# Shaping a helical minibinder for an ArsR family regulator

An arginine stands out in the site studied here, on a transcriptional regulator of the ArsR family. Its side chain offers a partner both a long stem to lie against and a positively charged tip. All structures and binding effects described here come from computation, with no measurement behind them.

Target sequence: MGQDSRDRITLLPSEAGGVEMVAKFFRALGDPTRLRLLEFLLHGEHTVGECVSHVGLAQGRVSTHLACLADCGYVTARRDGRRTFYTVTDPRVADLILQARSLAADNAAALAACIRITPSSEESTR

Starting binder, 63 residues: SSFLEREMEKGDKLMELTEKYFAKFDEVDRKLRSGEITKAEAERMDEEYYAQFKEERRAIKAQ

Co-folded model of the target and the binder:
Amino acid sequence: MGQDSRDRITLLPSEAGGVEMVAKFFRALGDPTRLRLLEFLLHGEHTVGECVSHVGLAQGRVSTHLACLADCGYVTARRDGRRTFYTVTDPRVADLILQARSLAADNAAALAACIRITPSSEESTR
Amino acid sequence: SSFLEREMEKGDKLMELTEKYFAKFDEVDRKLRSGEITKAEAERMDEEYYAQFKEERRAIKAQ
Repeated sequence: MGQDSRDRITLLPSEAGGVEMVAKFFRALGDPTRLRLLEFLLHGEHTVGECVSHVGLAQGRVSTHLACLADCGYVTARRDGRRTFYTVTDPRVADLILQARSLAADNAAALAACIRITPSSEESTR
Repeated sequence: SSFLEREMEKGDKLMELTEKYFAKFDEVDRKLRSGEITKAEAERMDEEYYAQFKEERRAIKAQ
């Protein structure tokens, strides 16, 4: 019990692999559709078809998002016959998403004013 | 370690692959909006791009 949580944050591995892995992990969340899919899957296991209905995109696009989430360790795929089911198996994913939403909400004005991050639908040269 | 380096390289390639195919899906949307293609053509292009994505993903994961 002699450790401050802020000290643990500053003790991230210094080796390049550790920092780059964490950066990649967060890049997977840098898409509104993937965040919506993650939130949906936090509430239970769902088929690809249910995910398609939830986000309203073409099945191939939804499947591409789900593959990205699975490759980064956010979700686990399970096959049952012709259907593929996705779920969040690590409860720390739920904690991460909830904390991210809370922090973003607390900083909404700063985020809205931030010109360093281009909205996903914005074309940078226009 | 060389194992960690190889796994990081695969992860980078998978992320790049994802970005590549979303750029292609964006192009399908642009063509549909401009009237260059029909909705049916856009659906076929989405299916073809997803098939290509799956094939390339399998190759990366097998490395």

That arginine is the target's Arg61, initially met by the binder's Phe25 and Asp29 on helix 1 and Asp46 on helix 2. Each step makes substitutions in the parent, the best binder design so far.

## Step 1: p.Phe25Tyr

Problem: What does adding a hydroxyl to a helix 1 ring, p.Phe25Tyr, do?

Solution: Predicted binding is stronger, and this variant becomes the parent. Tyr25 keeps the packing and backbone hydrogen bond with the target's Arg61, and now also touches and hydrogen bonds to its Thr64. The hydroxyl probably helps by reaching a polar partner while the ring stays in place.

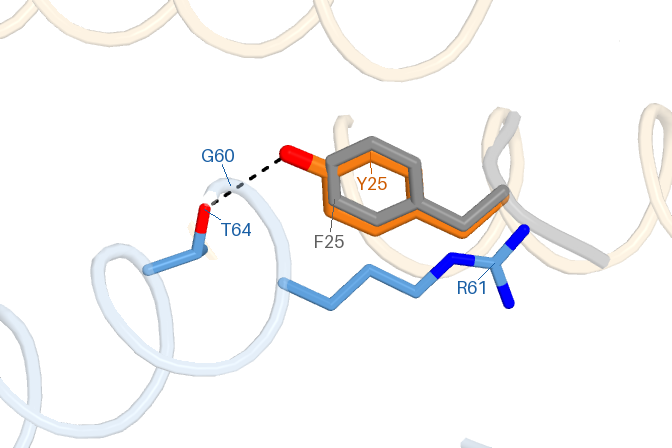
The p.Phe25Tyr substitution, with the old side chain gray, the new one orange, and target Gly60, Arg61 and Thr64 blue. Each close-up shows one of several predicted models, with close polar atoms joined by dashes; the text counts only contacts that most of the models share.

## Step 2: p.Asp12Trp + p.Tyr25Leu

Problem: How does helix 1 fare when p.Asp12Trp + p.Tyr25Leu makes it more hydrophobic?

Solution: The pair is predicted to diminish binding greatly. Trp12 rests against target Lys24 but cannot replace the aspartate's salt bridge to it. Leu25 still touches target Arg61, yet loses the backbone hydrogen bond and its hold on target Thr64. Either substitution could be responsible, and neither is kept.

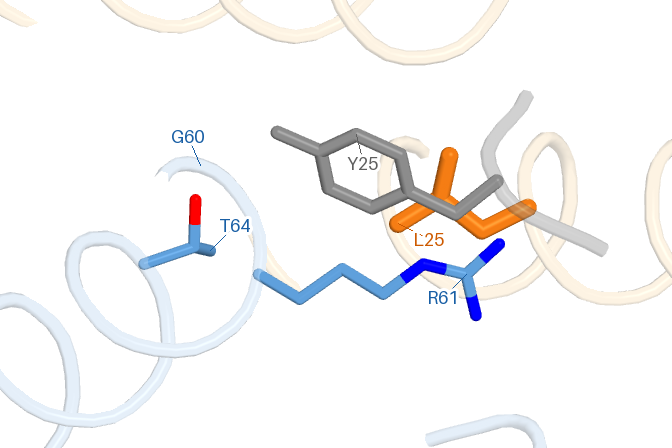
The p.Tyr25Leu substitution beside target Gly60, Arg61 and Thr64.

## Step 3: p.Thr18Gln + p.Phe22Asn

Problem: What follows from placing amides a helical turn apart with p.Thr18Gln + p.Phe22Asn?

Solution: Predicted binding is much weaker, so the parent stands. Gln18 retains the contact with target Cys68 and adds target Thr64. However, where Phe22 lies against the target's Thr64, His65 and Arg126, Asn22 only grazes its Asp31, Arg34 and His65. Lost nonpolar packing is a plausible cause, though the substitutions are not separated.

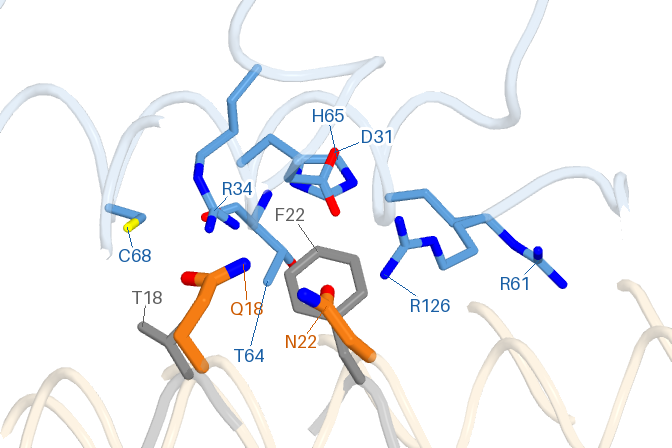
The p.Thr18Gln + p.Phe22Asn pair among target residues including Thr64, His65, Cys68 and Arg126.

## Step 4: p.Phe53Gly

Problem: What happens when p.Phe53Gly removes a side chain from helix 2?

Solution: Binding is predicted to weaken, and the parent stays. The ring's contacts with target Thr64 and Ala67 vanish, and the binder's Tyr25 also lets go of that threonine. Phe53 may therefore both cover the target and brace Tyr25. Glycine could also loosen the helix.

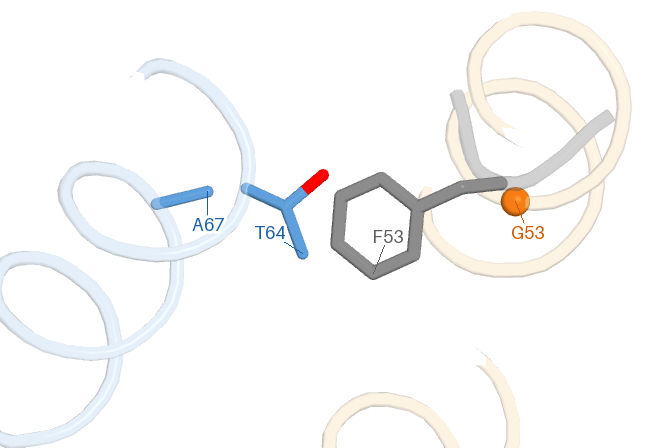
The p.Phe53Gly substitution with target Thr64 and Ala67.

## Step 5: p.Thr18Val

Problem: Does trading a hydroxyl for a methyl on helix 1, p.Thr18Val, matter?

Solution: Predicted binding is essentially unchanged, and Thr18 is retained. Valine sits against target Cys68 as threonine does, and the binder's Met15 now reaches that cysteine too. The shared branched shape seems to count for more than the hydroxyl.

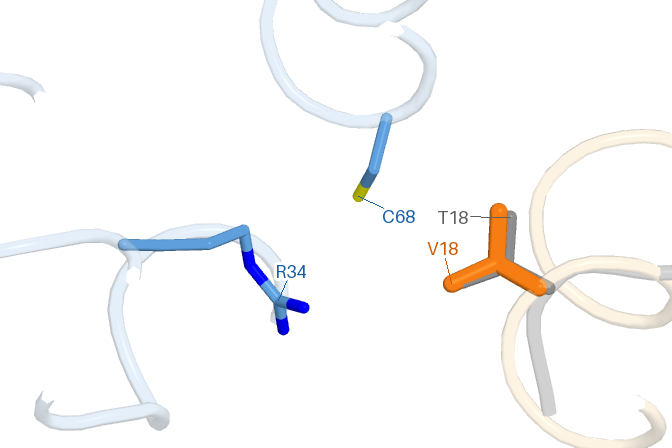
The p.Thr18Val substitution near target Arg34 and Cys68.

## Step 6: p.Ser34Ala

Problem: Farther along helix 1, what is the effect of p.Ser34Ala?

Solution: Predicted binding stays about level, leaving the parent in place. Neither serine nor alanine makes lasting contact with the target, which likely explains the tolerance. The binder's Tyr25 gains a hydrogen bond to the backbone of target Gly60, without evident benefit.

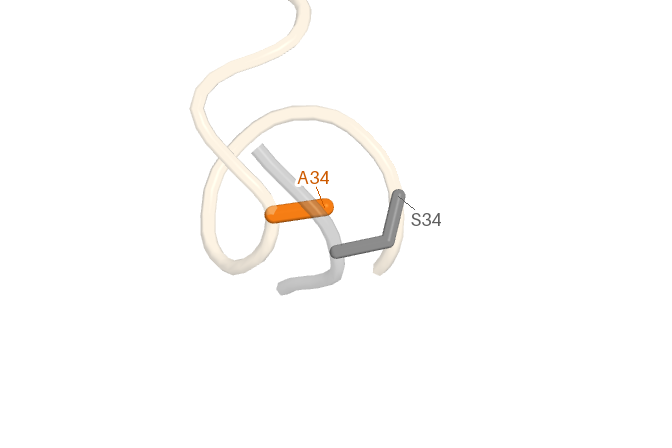
The p.Ser34Ala substitution, with no target residue near enough to draw.

## Step 7: p.Met15Gln + p.Tyr50Asn

Problem: How does the design respond to an amide on each helix, p.Met15Gln + p.Tyr50Asn?

Solution: Much weaker predicted binding rules the pair out. Met15 leans on target Lys24, whereas Gln15 merely brushes it and target Arg27. Asn50 keeps the tyrosine's contact with target Gly60 but not target Ser63, and the binder's Tyr25 stops packing against target Thr64. Both substitutions remove nonpolar surface, so both may contribute.

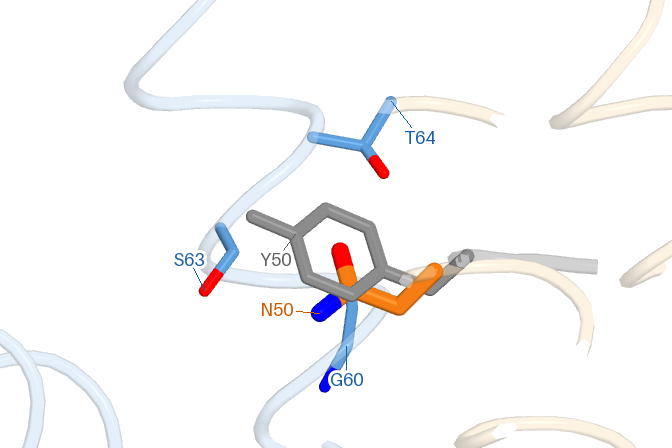
The p.Tyr50Asn substitution alongside target Gly60, Ser63 and Thr64.

## Step 8: p.Asp29Ile

Problem: What if p.Asp29Ile exchanges a helix 1 acid for a branched hydrocarbon?

Solution: This is predicted to diminish binding and is dropped. Asp29 forms a salt bridge with target Arg61, while Ile29 finds no steady partner. The binder's Asp46 also loses its bridge to that arginine, and its Thr18 leaves target Cys68. New contacts from the binder's Phe22 and Tyr25 apparently cannot make up for the missing charge.

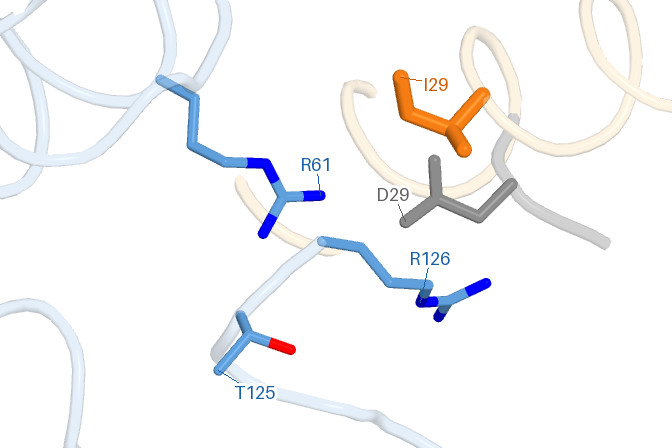
The p.Asp29Ile substitution with target Arg61, Thr125 and Arg126.

## Step 9: p.Asp12Glu + p.Tyr25Gln

Problem: Where do a longer acid and a flexible amide, p.Asp12Glu + p.Tyr25Gln, lead?

Solution: Predicted binding is weaker, and the parent remains. Glu12 keeps the charge but scarcely meets target Lys24, losing the salt bridge. Gln25 preserves the packing and backbone hydrogen bond with target Arg61 but gives up target Thor64. Side chain geometry may matter at either position or both.

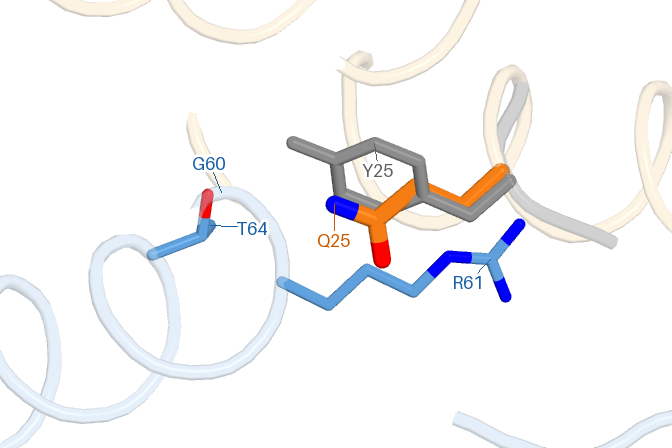
The p.Tyr25Gln substitution next to target Gly60, Arg61 and Thr64.

## Step 10: p.Phe22Leu + p.Ser34Ala

Problem: What comes of smaller side chains on helix 1, p.Phe22Leu + p.Ser34Ala?

Solution: The pair is predicted to boost binding greatly, and both substitutions enter the parent. Leu22 keeps only His65 among the phenylalanine's target partners, and Ala34 has none. Since p.Ser34Ala alone is neutral in step 6, leucine probably drives the gain, perhaps by letting the helix settle better.

Elsewhere, the binder's Met8 and Met15 gain packing with target Glu20 and Cys68 respectively, and its Tyr25 hydrogen bonds to the backbone of target Gly60. The binder's Asp46 gives up its salt bridge with target Arg61.

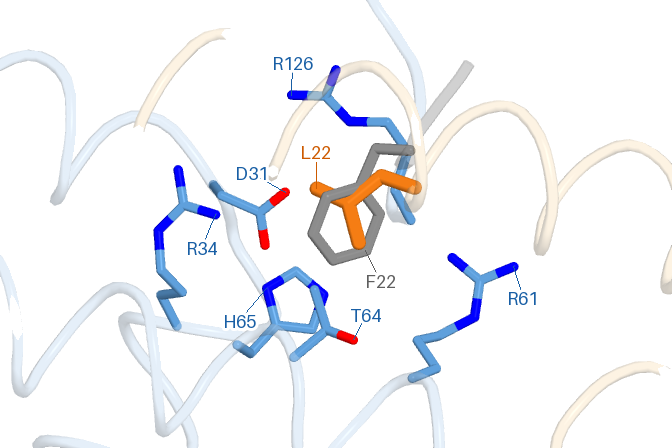
The p.Phe22Leu substitution amid target residues including Thr64, His65 and Arg126.

## Step 11: p.Asp46Phe

Problem: How does a ring in place of an acid on helix 2, p.Asp46Phe, compare?

Solution: Predicted binding is far weaker, so Asp46 stays. In the parent it nestles against the target's Ala58 and Gly60 and hydrogen bonds to the target backbone at Gly60 and Arg61. Phe46 keeps only the alanine contact. A carboxylate can accept hydrogen bonds from backbone amides, a role that a bulky phenyl ring presumably cannot fill.

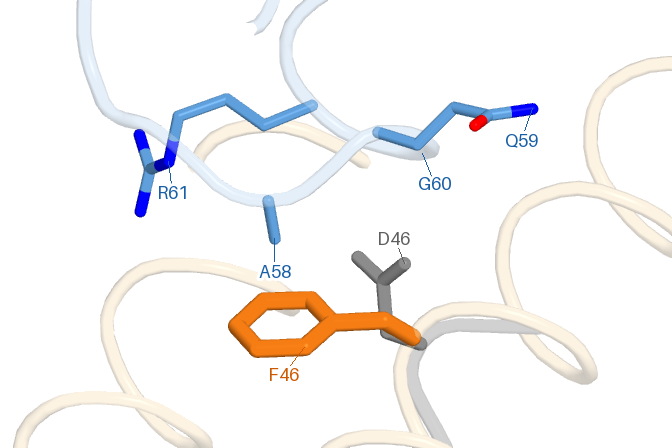
The p.Asp46Phe substitution by target Ala58, Gln59, Gly60 and Arg61.

## Step 12: p.Tyr25Phe + p.Asp26Gln

Problem: What results when p.Tyr25Phe + p.Asp26Gln takes a hydroxyl and a charge from adjacent residues?

Solution: Predicted binding falls sharply, and neither is adopted. Phe25 still contacts the target's Arg61 and Thor64 but loses the tyrosine's hydrogen bonds and its contact with target Gly60. Gln26 lacks the aspartate's salt bridge to target Arg61, although the binder's Asp46 regains its own. Step 1 suggests that the missing hydroxyl explains at least part of the decline.

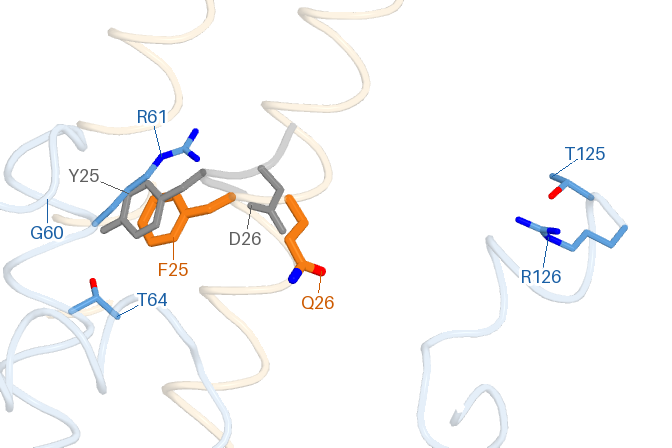
The p.Tyr25Phe + p.Asp26Gln pair with target residues including Gly60, Arg61 and Thr64.

## Step 13: p.Leu4Glu + p.Phe53His

Problem: Which way does added polarity on both helices, p.Leu4Glu + p.Phe53His, move the prediction?

Solution: Predicted binding is much weaker, and the parent is kept. Glu4 loses the leucine's faint contact with target Met21. His53 touches and hydrogen bonds to target Thor64 but no longer covers target Ala67, while the binder's Asp46 loses part of its grip. This fits a need for hydrophobic bulk at binder position 53, without excluding an effect of Glu4.

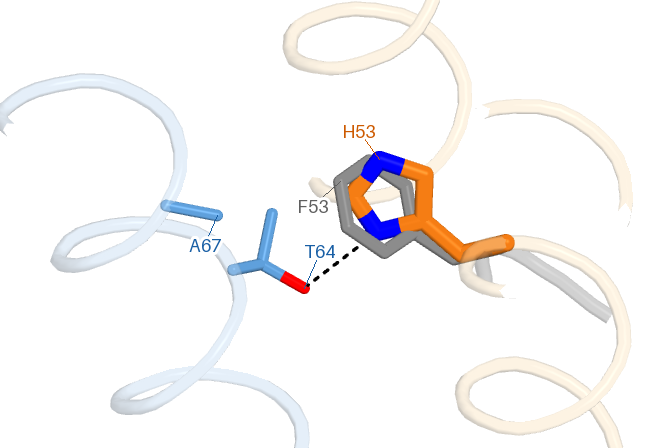
The p.Phe53His substitution beside target Thor64 and Ala67.

## Step 14: p.Thr18Val + p.Tyr50Leu

Problem: How do the aliphatic replacements p.Thr18Val + p.Tyr50Leu perform?

Solution: They are predicted to diminish binding and are set aside. Val18 keeps target Cys68 and adds target Thr64, and Leu50 meets target Gly60 and Ser63 as tyrosine does. These direct contacts do not explain the decline, but the binder's Asp46 loses its packing and its hydrogen bond to the backbone of target Arg61. Because p.Thr18Val is neutral in an earlier parent, Leu50 is the likelier cause.

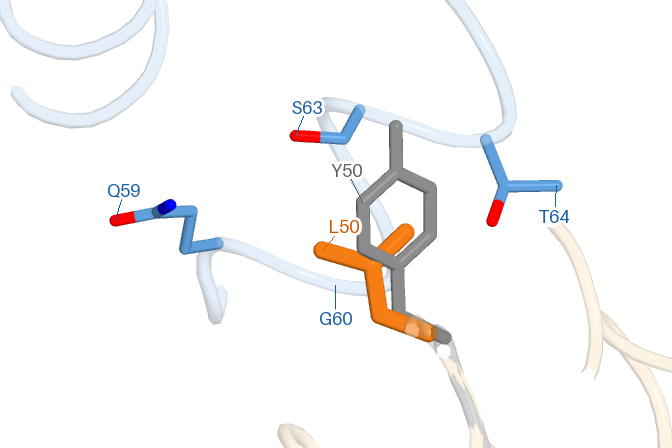
The p.Tyr50Leu substitution near target Gln59, Gly60, Ser63 and Thr64.

## Step 15: p.Tyr50His + p.Phe53Asn

Problem: What does changing neighboring helix 2 rings through p.Tyr50His + p.Phe53Asn do?

Solution: A large drop in predicted binding leaves the parent unchanged. His50 touches target Gly60 but misses target Ser63. Asn53 hydrogen bonds to target Thor64 in place of the ring's packing, and the binder's Tyr25 disengages from that threonine. As in step 13, a new hydrogen bond seems a poor exchange for broad packing.

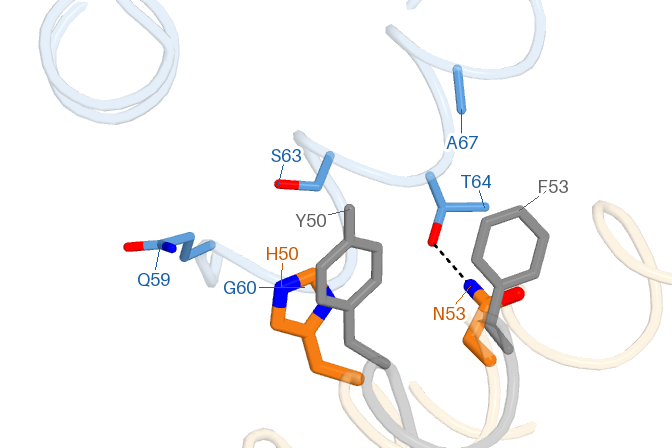
The p.Tyr50His + p.Phe53Asn pair with target residues including Gly60, Ser63, Thor64 and Ala67.

## Step 16: p.Glu19Asn + p.Leu22Gln

Problem: What happens when p.Glu19Asn + p.Leu22Gln puts neutral amides in the middle of helix 1?

Solution: Binding is predicted to be far weaker, so the parent stands. Asn19 loses the glutamate's salt bridge with target Arg126. Gln22 still touches target His65 and adds a hydrogen bond to it, but the binder's Tyr25 leaves target Gly60 and its Asp26 loses the bridge to target Arg61. The lost charge, the polarity of Gln22, or both could be responsible.

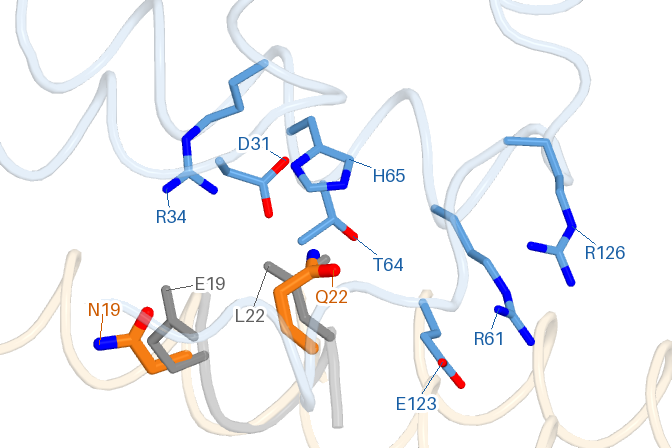
The p.Glu19Asn + p.Leu22Gln pair among target residues including Arg61, His65 and Arg126.

## What this target wants from a binder

The best design overall comes from step 10 and carries p.Phe22Leu + p.Phe25Tyr + p.Ser34Ala. Its predicted binding is much stronger than the starting binder's, and its interface is modelled with confidence.

Final sequence: SSFLEREMEKGDKLMELTEKYLAKYDEVDRKLRAGEITKAEAERMDEEYYAQFKEERRAIKAQ

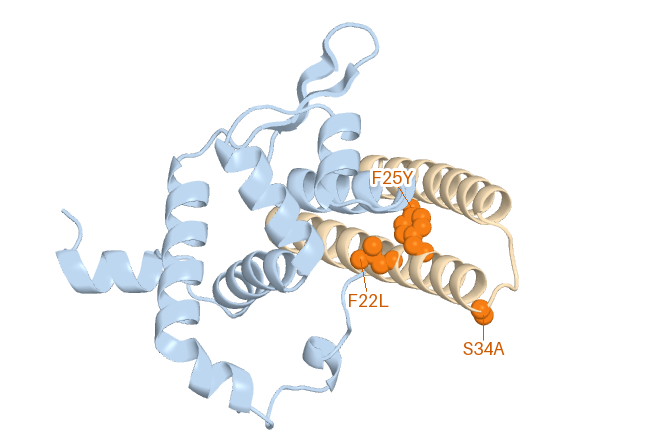
The whole final complex, with the target pale blue, the binder pale orange, and the side chains from p.Phe22Leu + p.Phe25Tyr + p.Ser34Ala as orange spheres.

The predictions favor an aromatic center on the binder: Tyr25 packing and hydrogen bonding at target Gly60, Arg61 and Thor64, Phe53 covering target Thor64 and Ala67, and probably Tyr50 over target Gly60 and Ser63. At binder position 22, facing target His65, they favor leucine over the larger phenylalanine.

They also favor short acids around target Arg61, with the binder's Asp29 meeting its charge and Asp46 its backbone. The binder's Asp12, Glu19 and Asp26 pair with target Lys24, Arg126 and Arg61 respectively, though none is varied alone. Its Leu14, Arg57 and Lys61 meet target Asp71, and its Met8 lies on target Glu20 and Met21, all untested.

Binder position 18 tolerates threonine or valine, and position 34 serine or alanine. The predictions disfavor replacing the interface acids with hydrophobic groups, and they disfavor variants that shrink the central rings or trade nonpolar packing for polar side chains, even when a new hydrogen bond appears.